# Antibody variants against the exodeoxyribonuclease 7 small subunit

This site on the exodeoxyribonuclease 7 small subunit from Pseudomonadota is mostly helical and crowded with carboxylates, with aliphatic side chains scattered among them. An antibody has to cover the nonpolar patches while making up for any water it strips from the acids. All structures and outcomes here come from computational prediction, and real binding may differ.

Target sequence: MSEQSEAIAQMSFEAALKRLEEIVRKLESGEAPLDESIELYEEGERLKQQCEARLKAAQARIEKIQIGRDGQPAGTVPFDGE

Starting Fv: VH: QVQLQESGPGLVKPSETLSLTCTVSGFSITFHALHWVRQAPGKGLEWLGVIYPGIGTVYNTPFTSRLTISVDTSKNQFSLKLSSVTAADTAVYYCARRLFFVLAHWGQGTLVTVSS VL: EIVLTQSPDFQSVTPKEKVTITCRASQSVGTNLHWYQQKPDQSPKLLIKHASTLESGIPSRFSGSGSGTDFTLTINSLEAEDAATYYCQQNDSVPYTFGQGTKLEIK

In silico complex, binder last:
Amino acid sequence: MSEQSEAIAQMSFEAALKRLEEIVRKLESGEAPLDESIELYEEGERLKQQCEARLKAAQARIEKIQIGRDGQPAGTVPFDGE
Amino acid sequence: QVQLQESGPGLVKPSETLSLTCTVSGFSITFHALHWVRQAPGKGLEWLGVIYPGIGTVYNTPFTSRLTISVDTSKNQFSLKLSSVTAADTAVYYCARRLFFVLAHWGQGTLVTVSS
Amino acid sequence: EIVLTQSPDFQSVTPKEKVTITCRASQSVGTNLHWYQQKPDQSPKLLIKHASTLESGIPSRFSGSGSGTDFTLTINSLEAEDAATYYCQQNDSVPYTFGQGTKLEIK
Repeated sequence: MSEQSEAIAQMSFEAALKRLEEIVRKLESGEAPLDESIELYEEGERLKQQCEARLKAAQARIEKIQIGRDGQPAGTVPFDGE
Repeated sequence: QVQLQESGPGLVKPSETLSLTCTVSGFSITFHALHWVRQAPGKGLEWLGVIYPGIGTVYNTPFTSRLTISVDTSKNQFSLKLSSVTAADTAVYYCARRLFFVLAHWGQGTLVTVSS
Repeated sequence: EIVLTQSPDFQSVTPKEKVTITCRASQSVGTNLHWYQQKPDQSPKLLIKHASTLESGIPSRFSGSGSGTDFTLTINSLEAEDAATYYCQQNDSVPYTFGQGTKLEIK
């Protein structure tokens, strides 16, 4: 159980998102029995958390680059601005 | 119906690689944690490792340098390779799937003997 | 690594008697302890999951109890078909481990 979470934590954003989409599709099909669906839902929740963590890390790196450019905190400058 | 079936050579020479395949029917391996467990003759059960398809693998510590678990989703199969075998690797090998966080479904097992 | 120690290693039992098998974990596993039955030349069969939940299709004479480090498998009124080796198994942490087994024979 904890080993699955640790393996997910090593995934890239793209790998985690692809796996999450597969799990969502499987759950939305309605074909998975309850016991399987519970496990898939928990895996999906961990994958969602990994995607969020990777995006947060990327956002923080963009903010540091913007601080170096003009000496102001990036919190007032859009990441995707351009 | 759910079935898991191990297959592979029953005799492997020392220092060579033991290679087994688990063929699965009744569910898609893509969405399940898939395990290998072995049992030396007259002995207890030893967990070897797990694969989480699309995510990664986790191996029991003594095997981390010798064990590879992999999946082939197109054939609905997963496999075990154990390199550099010795007589201590003689065992019945089982594949199993996790359901509701417990190893609920097991193959019938296949005996692999490591001998000259 | 969590070591599971079963007691007894072996027991010869008369039919219809109550049988108790214990499993002690070297550290807490919560309720992540499961019981399997293995008959000669067969794969393990899940009996009890999550310490106390009976697996579907398993006779009600089997029950499990415990949490943390001390667990018990009980067979109320043993039947001849219950002659087998019984294993506890934990999956609270890797590596997943099994007890050494308890072999039951019929007198």

Residues are numbered sequentially along each chain. Each variant is built on the current lead and compared with it, beginning with the starting Fv.

1. Light-chain Y96F, in CDR-L3, scores far below the current lead. The tyrosine lies against target E3 and hydrogen-bonds to it and to the backbone of target M1. Phenylalanine keeps only the ring, and the complex can no longer be modelled reliably, which suggests that the hydroxyl anchors the target's N-terminus.

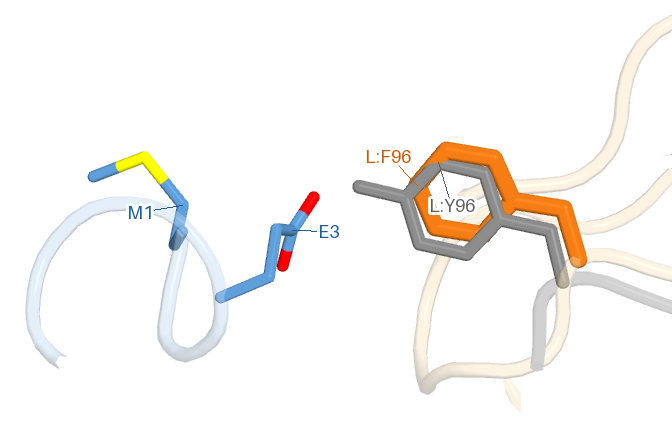
Light-chain Y96F, with the old side chain in gray, the new one in orange, and target M1 and E3 in blue. Dashes in these pictures mark polar contacts in a single prediction; a bond that most other predictions lack is treated as absent in the text.

2. Heavy-chain F101W, in CDR-H3, is predicted to bind much more weakly. The phenylalanine sits among target M1, I38, E39 and E42, with its backbone hydrogen-bonded to E39. The variant finds no dependable placement, perhaps because an indole is too large for that space.

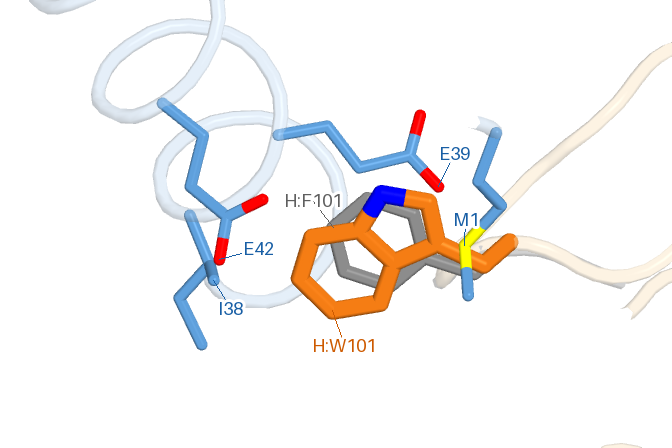
Heavy-chain F101W with target M1, I38, E39 and E42.

3. With light-chain S93G, in CDR-L3, the antibody is expected to be a weaker binder. Neither residue touches the target consistently, yet hydrogen bonds disappear from heavy-chain R98 to target Q4 and from light-chain Y96 to target M1. Glycine here may loosen the loop.

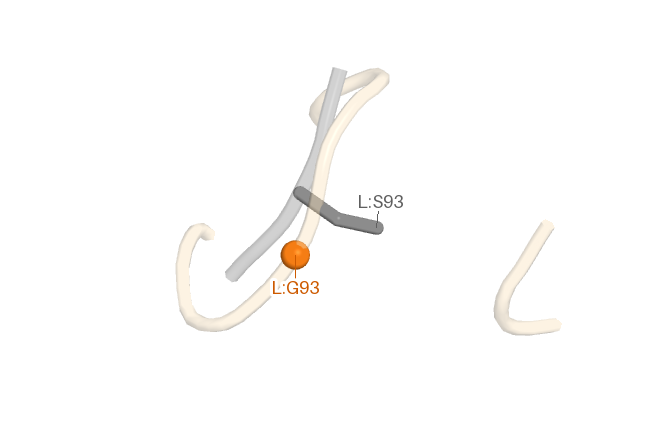
Light-chain S93G, with no target residue near enough to draw.

4. Heavy-chain H32Y, in CDR-H1, scores far below the current lead. The histidine rests on target E36 and hydrogen-bonds to it. With tyrosine the binding mode becomes uncertain, possibly because the longer side chain does not fit.

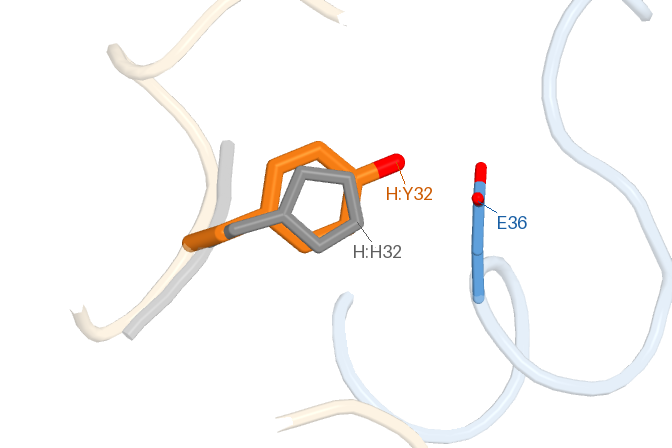
Heavy-chain H32Y beside target E36.

5. The CDR-H3 replacement heavy-chain F100K is predicted to bind far more weakly. Lysine forms a salt bridge with target D35 but gives up the ring's contact with target I38. Despite new polar contacts elsewhere, the hydrogen bonds to target Q4 and M1 also go. Nonpolar cover seems to matter more here than charge pairing.

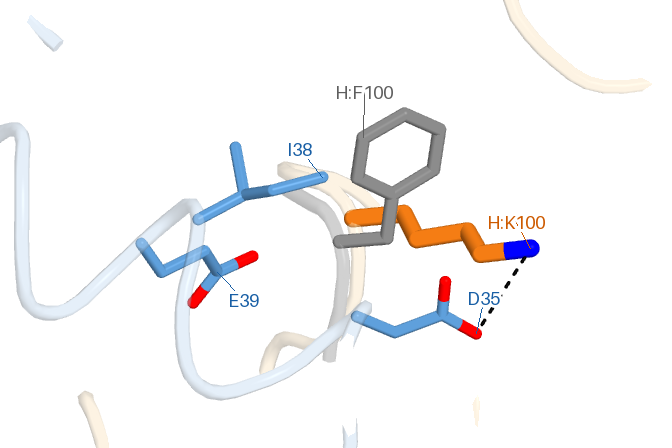
Heavy-chain F100K with target D35, I38 and E39.

6. Heavy-chain H32N scores below the current lead. Asparagine only grazes target E36, losing the histidine's hydrogen bond and packing, probably for lack of reach. Heavy-chain R97 picks up a salt bridge to that glutamate, but the bonds to target Q4 and M1 are again lost.

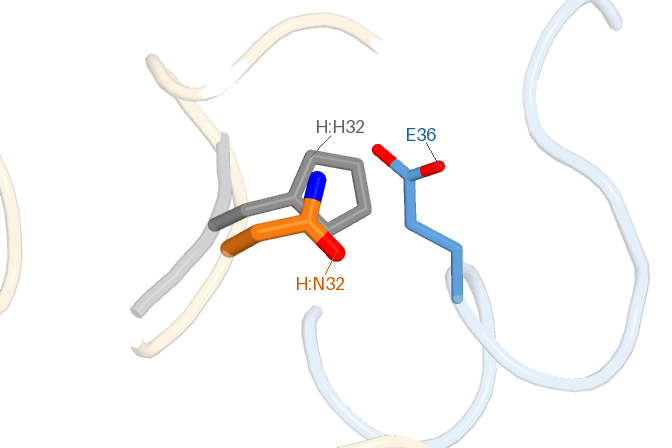
Heavy-chain H32N beside target E36.

7. Light-chain V94R, in CDR-L3, is expected to be a much weaker binder. Valine leans on target E3, so arginine offers a complementary charge, but no convincing complex emerges. Its bulk may crowd the target's N-terminus.

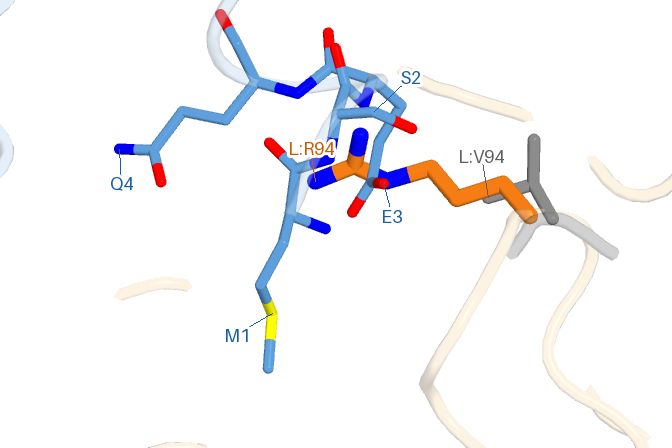
Light-chain V94R, laid onto the earlier design's pose, with target M1, S2, E3 and Q4.

8. Light-chain V94G is predicted to bind more tightly and becomes the current lead. Glycine gives up the packing against target E3 and merely brushes S2 and E3, while the backbone of heavy-chain P53 gains a hydrogen bond to target R19. Taken with the arginine result, this suggests that the target's N-terminus needs room.

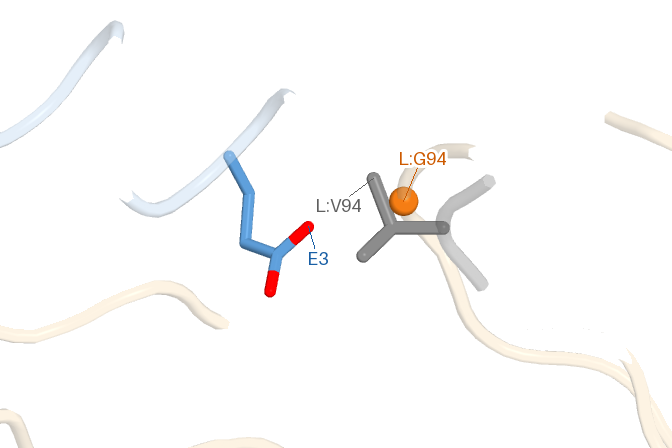
Light-chain V94G beside target E3.

9. Heavy-chain F101L scores below the current lead. Leucine keeps the backbone bond to target E39 and the contact with E42, but no longer packs against target M1, I38 or E39. Extra packing by heavy-chain F31 and Y52 does not compensate. Phenylalanine apparently suits a space that leucine underfills and tryptophan overfills.

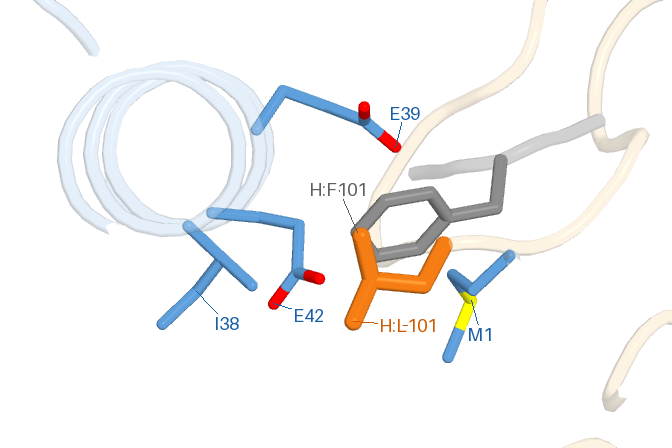
Heavy-chain F101L with target M1, I38, E39 and E42.

10. Heavy-chain I55V, in CDR-H2, is expected to be a stronger binder and is carried forward. Valine still lies against target A7, I8, M11 and R19, but no longer reaches E43. Withdrawing a nonpolar group from that carboxylate may leave it better solvated.

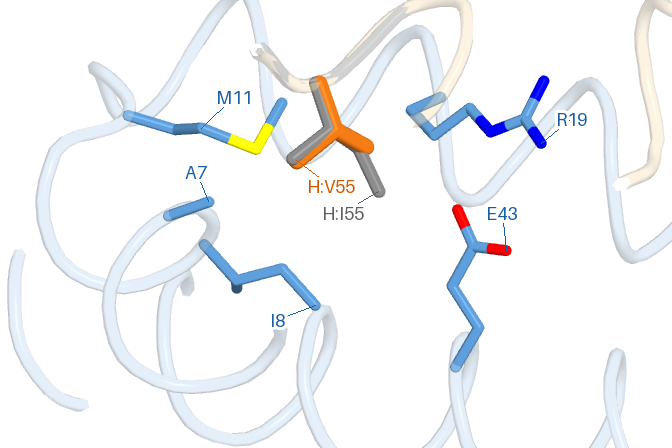
Heavy-chain I55V with target A7, I8, M11, R19 and E43.

11. With heavy-chain H32R, the antibody is predicted to bind much more weakly. Arginine preserves the histidine's packing against target E36 and adds a salt bridge, and light-chain G94 gains a backbone hydrogen bond to target S2. These contacts do not explain the drop.

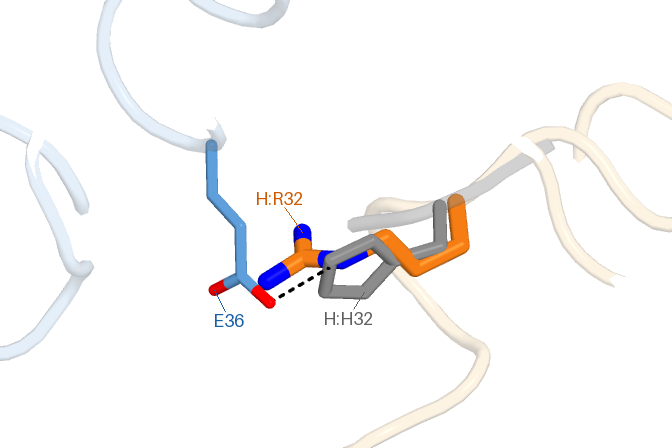
Heavy-chain H32R beside target E36.

12. Heavy-chain L99S, in CDR-H3, scores above the current lead and replaces it. Leucine presses hydrocarbon against target D35 and E36, whereas serine hydrogen-bonds to D35. Nearby, heavy-chain R97 gains a salt bridge to target D35, and heavy-chain F31 and F100 reach target E36 and L34, respectively. A small hydroxyl probably suits this acidic spot and lets its neighbours settle closer.

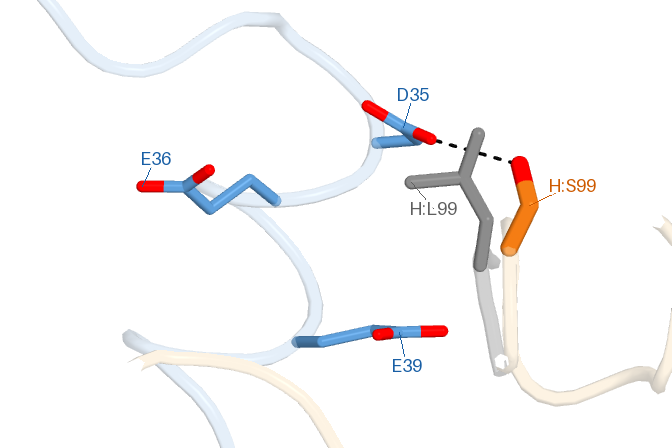
Heavy-chain L99S with target D35, E36 and E39.

13. Heavy-chain R98S, in CDR-H3, is expected to be a far weaker binder. The arginine runs along target E39, forms a salt bridge with it and hydrogen-bonds to target Q4. Serine has neither the charge nor the length for this, which may be why the variant has no well-defined binding mode.

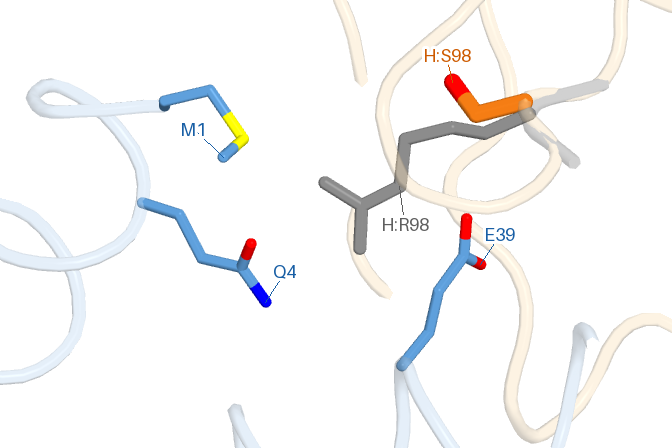
Heavy-chain R98S, laid onto the earlier design's pose, with target M1, Q4 and E39.

14. Heavy-chain R98Q scores far below the current lead. Glutamine is longer than serine and can donate hydrogen bonds, yet the antibody's placement is again unreliable. Linking target Q4 and E39 seems to require arginine's charge, its full reach, or both.

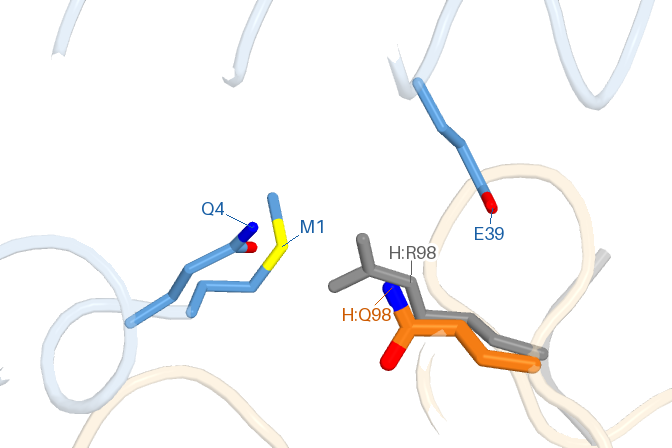
Heavy-chain R98Q, laid onto the earlier design's pose, with target M1, Q4 and E39.

15. The neighbouring replacement, heavy-chain R97M, is predicted to bind more weakly. Methionine makes no lasting contact with the target, and losing the salt bridge to target D35 is the likely cost. A new contact between heavy-chain F27 and target P33 does not offset it.

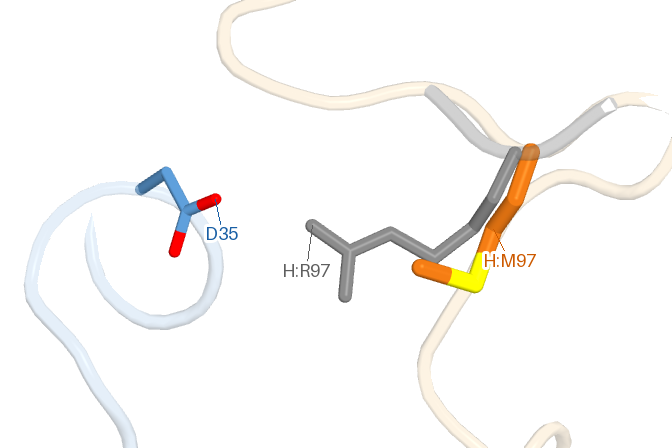
Heavy-chain R97M beside target D35.

16. Heavy-chain Y52N, in CDR-H2, is expected to be a much weaker binder. Asparagine still touches target Q4 but loses the tyrosine's hydrogen bond to target E3. Heavy-chain R98 now pairs with that glutamate and loses its bond to target Q4, while light-chain Y96 loses its bond to target M1. The tyrosine may help organize this whole network.

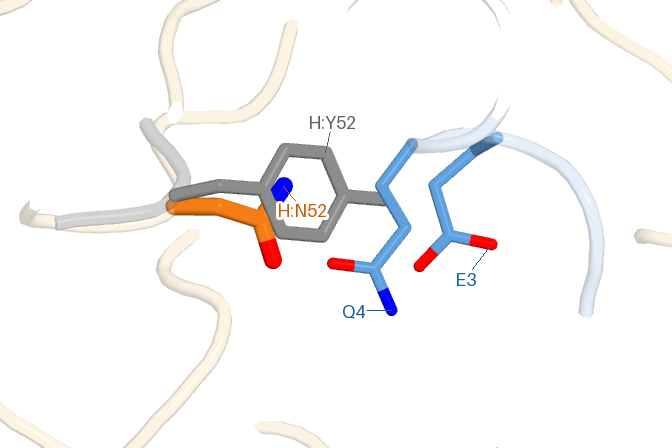
Heavy-chain Y52N with target E3 and Q4.

17. Light-chain D92V, in CDR-L3, scores about level with the current lead and is not kept. The main-chain hydrogen bond with target S2 persists, joined by further backbone bonding to that residue. Contact through the backbone plausibly makes the side chain less important.

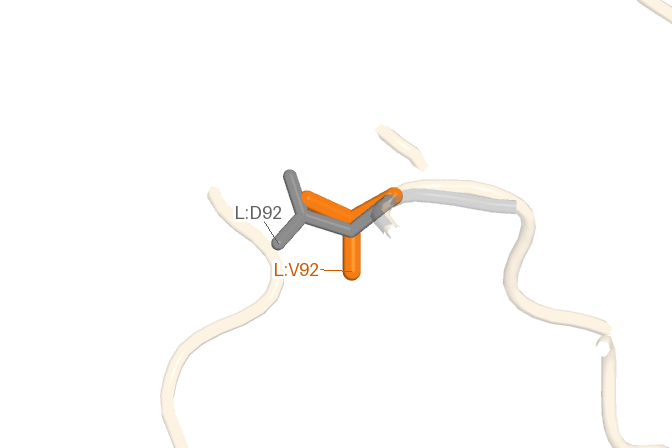
Light-chain D92V, with no target residue near enough to draw.

The best design combines light-chain V94G with heavy-chain I55V and L99S. It scores far above the starting Fv, and its interface is modelled with confidence.

Final Fv: VH: QVQLQESGPGLVKPSETLSLTCTVSGFSITFHALHWVRQAPGKGLEWLGVIYPGVGTVYNTPFTSRLTISVDTSKNQFSLKLSSVTAADTAVYYCARRSFFVLAHWGQGTLVTVSS VL: EIVLTQSPDFQSVTPKEKVTITCRASQSVGTNLHWYQQKPDQSPKLLIKHASTLESGIPSRFSGSGSGTDFTLTINSLEAEDAATYYCQQNDSGPYTFGQGTKLEIK

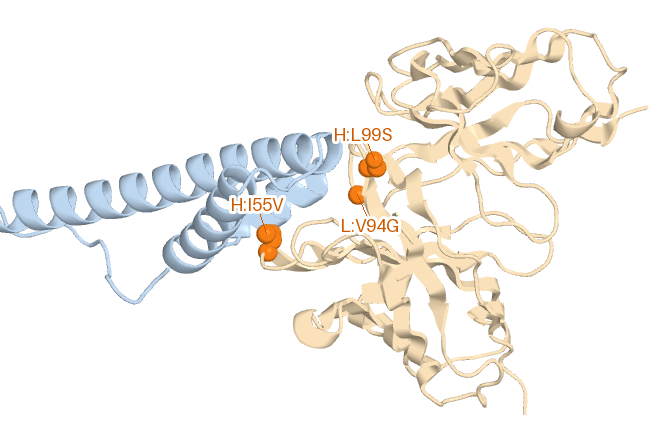
The whole final complex, with the target in pale blue, the antibody in pale orange, and side chains that differ from the start as orange spheres.

The predictions favor a binder that holds the target's N-terminus through tyrosines at light-chain 96 and heavy-chain 52, with arginine at heavy-chain 98 linking target Q4 to E39. Target D35 is best met by arginine at heavy-chain 97 and serine at 99, and target E36 by histidine at heavy-chain 32, which outscores every alternative tried. Phenylalanines at heavy-chain 100 and 101 cover the patch around target I38, while valine at heavy-chain 55 suits target A7, I8 and M11. Glycine is favored at light-chain 94, though not at 93.

The predictions argue against extra bulk at heavy-chain 32 and 101 or light-chain 94, against shrinking the aromatic and arginine anchors, and against leucine among the acids at heavy-chain 99. They also caution against adding positive charge simply because the target is acidic: every newly introduced lysine or arginine is predicted to weaken binding greatly, even where it forms a salt bridge.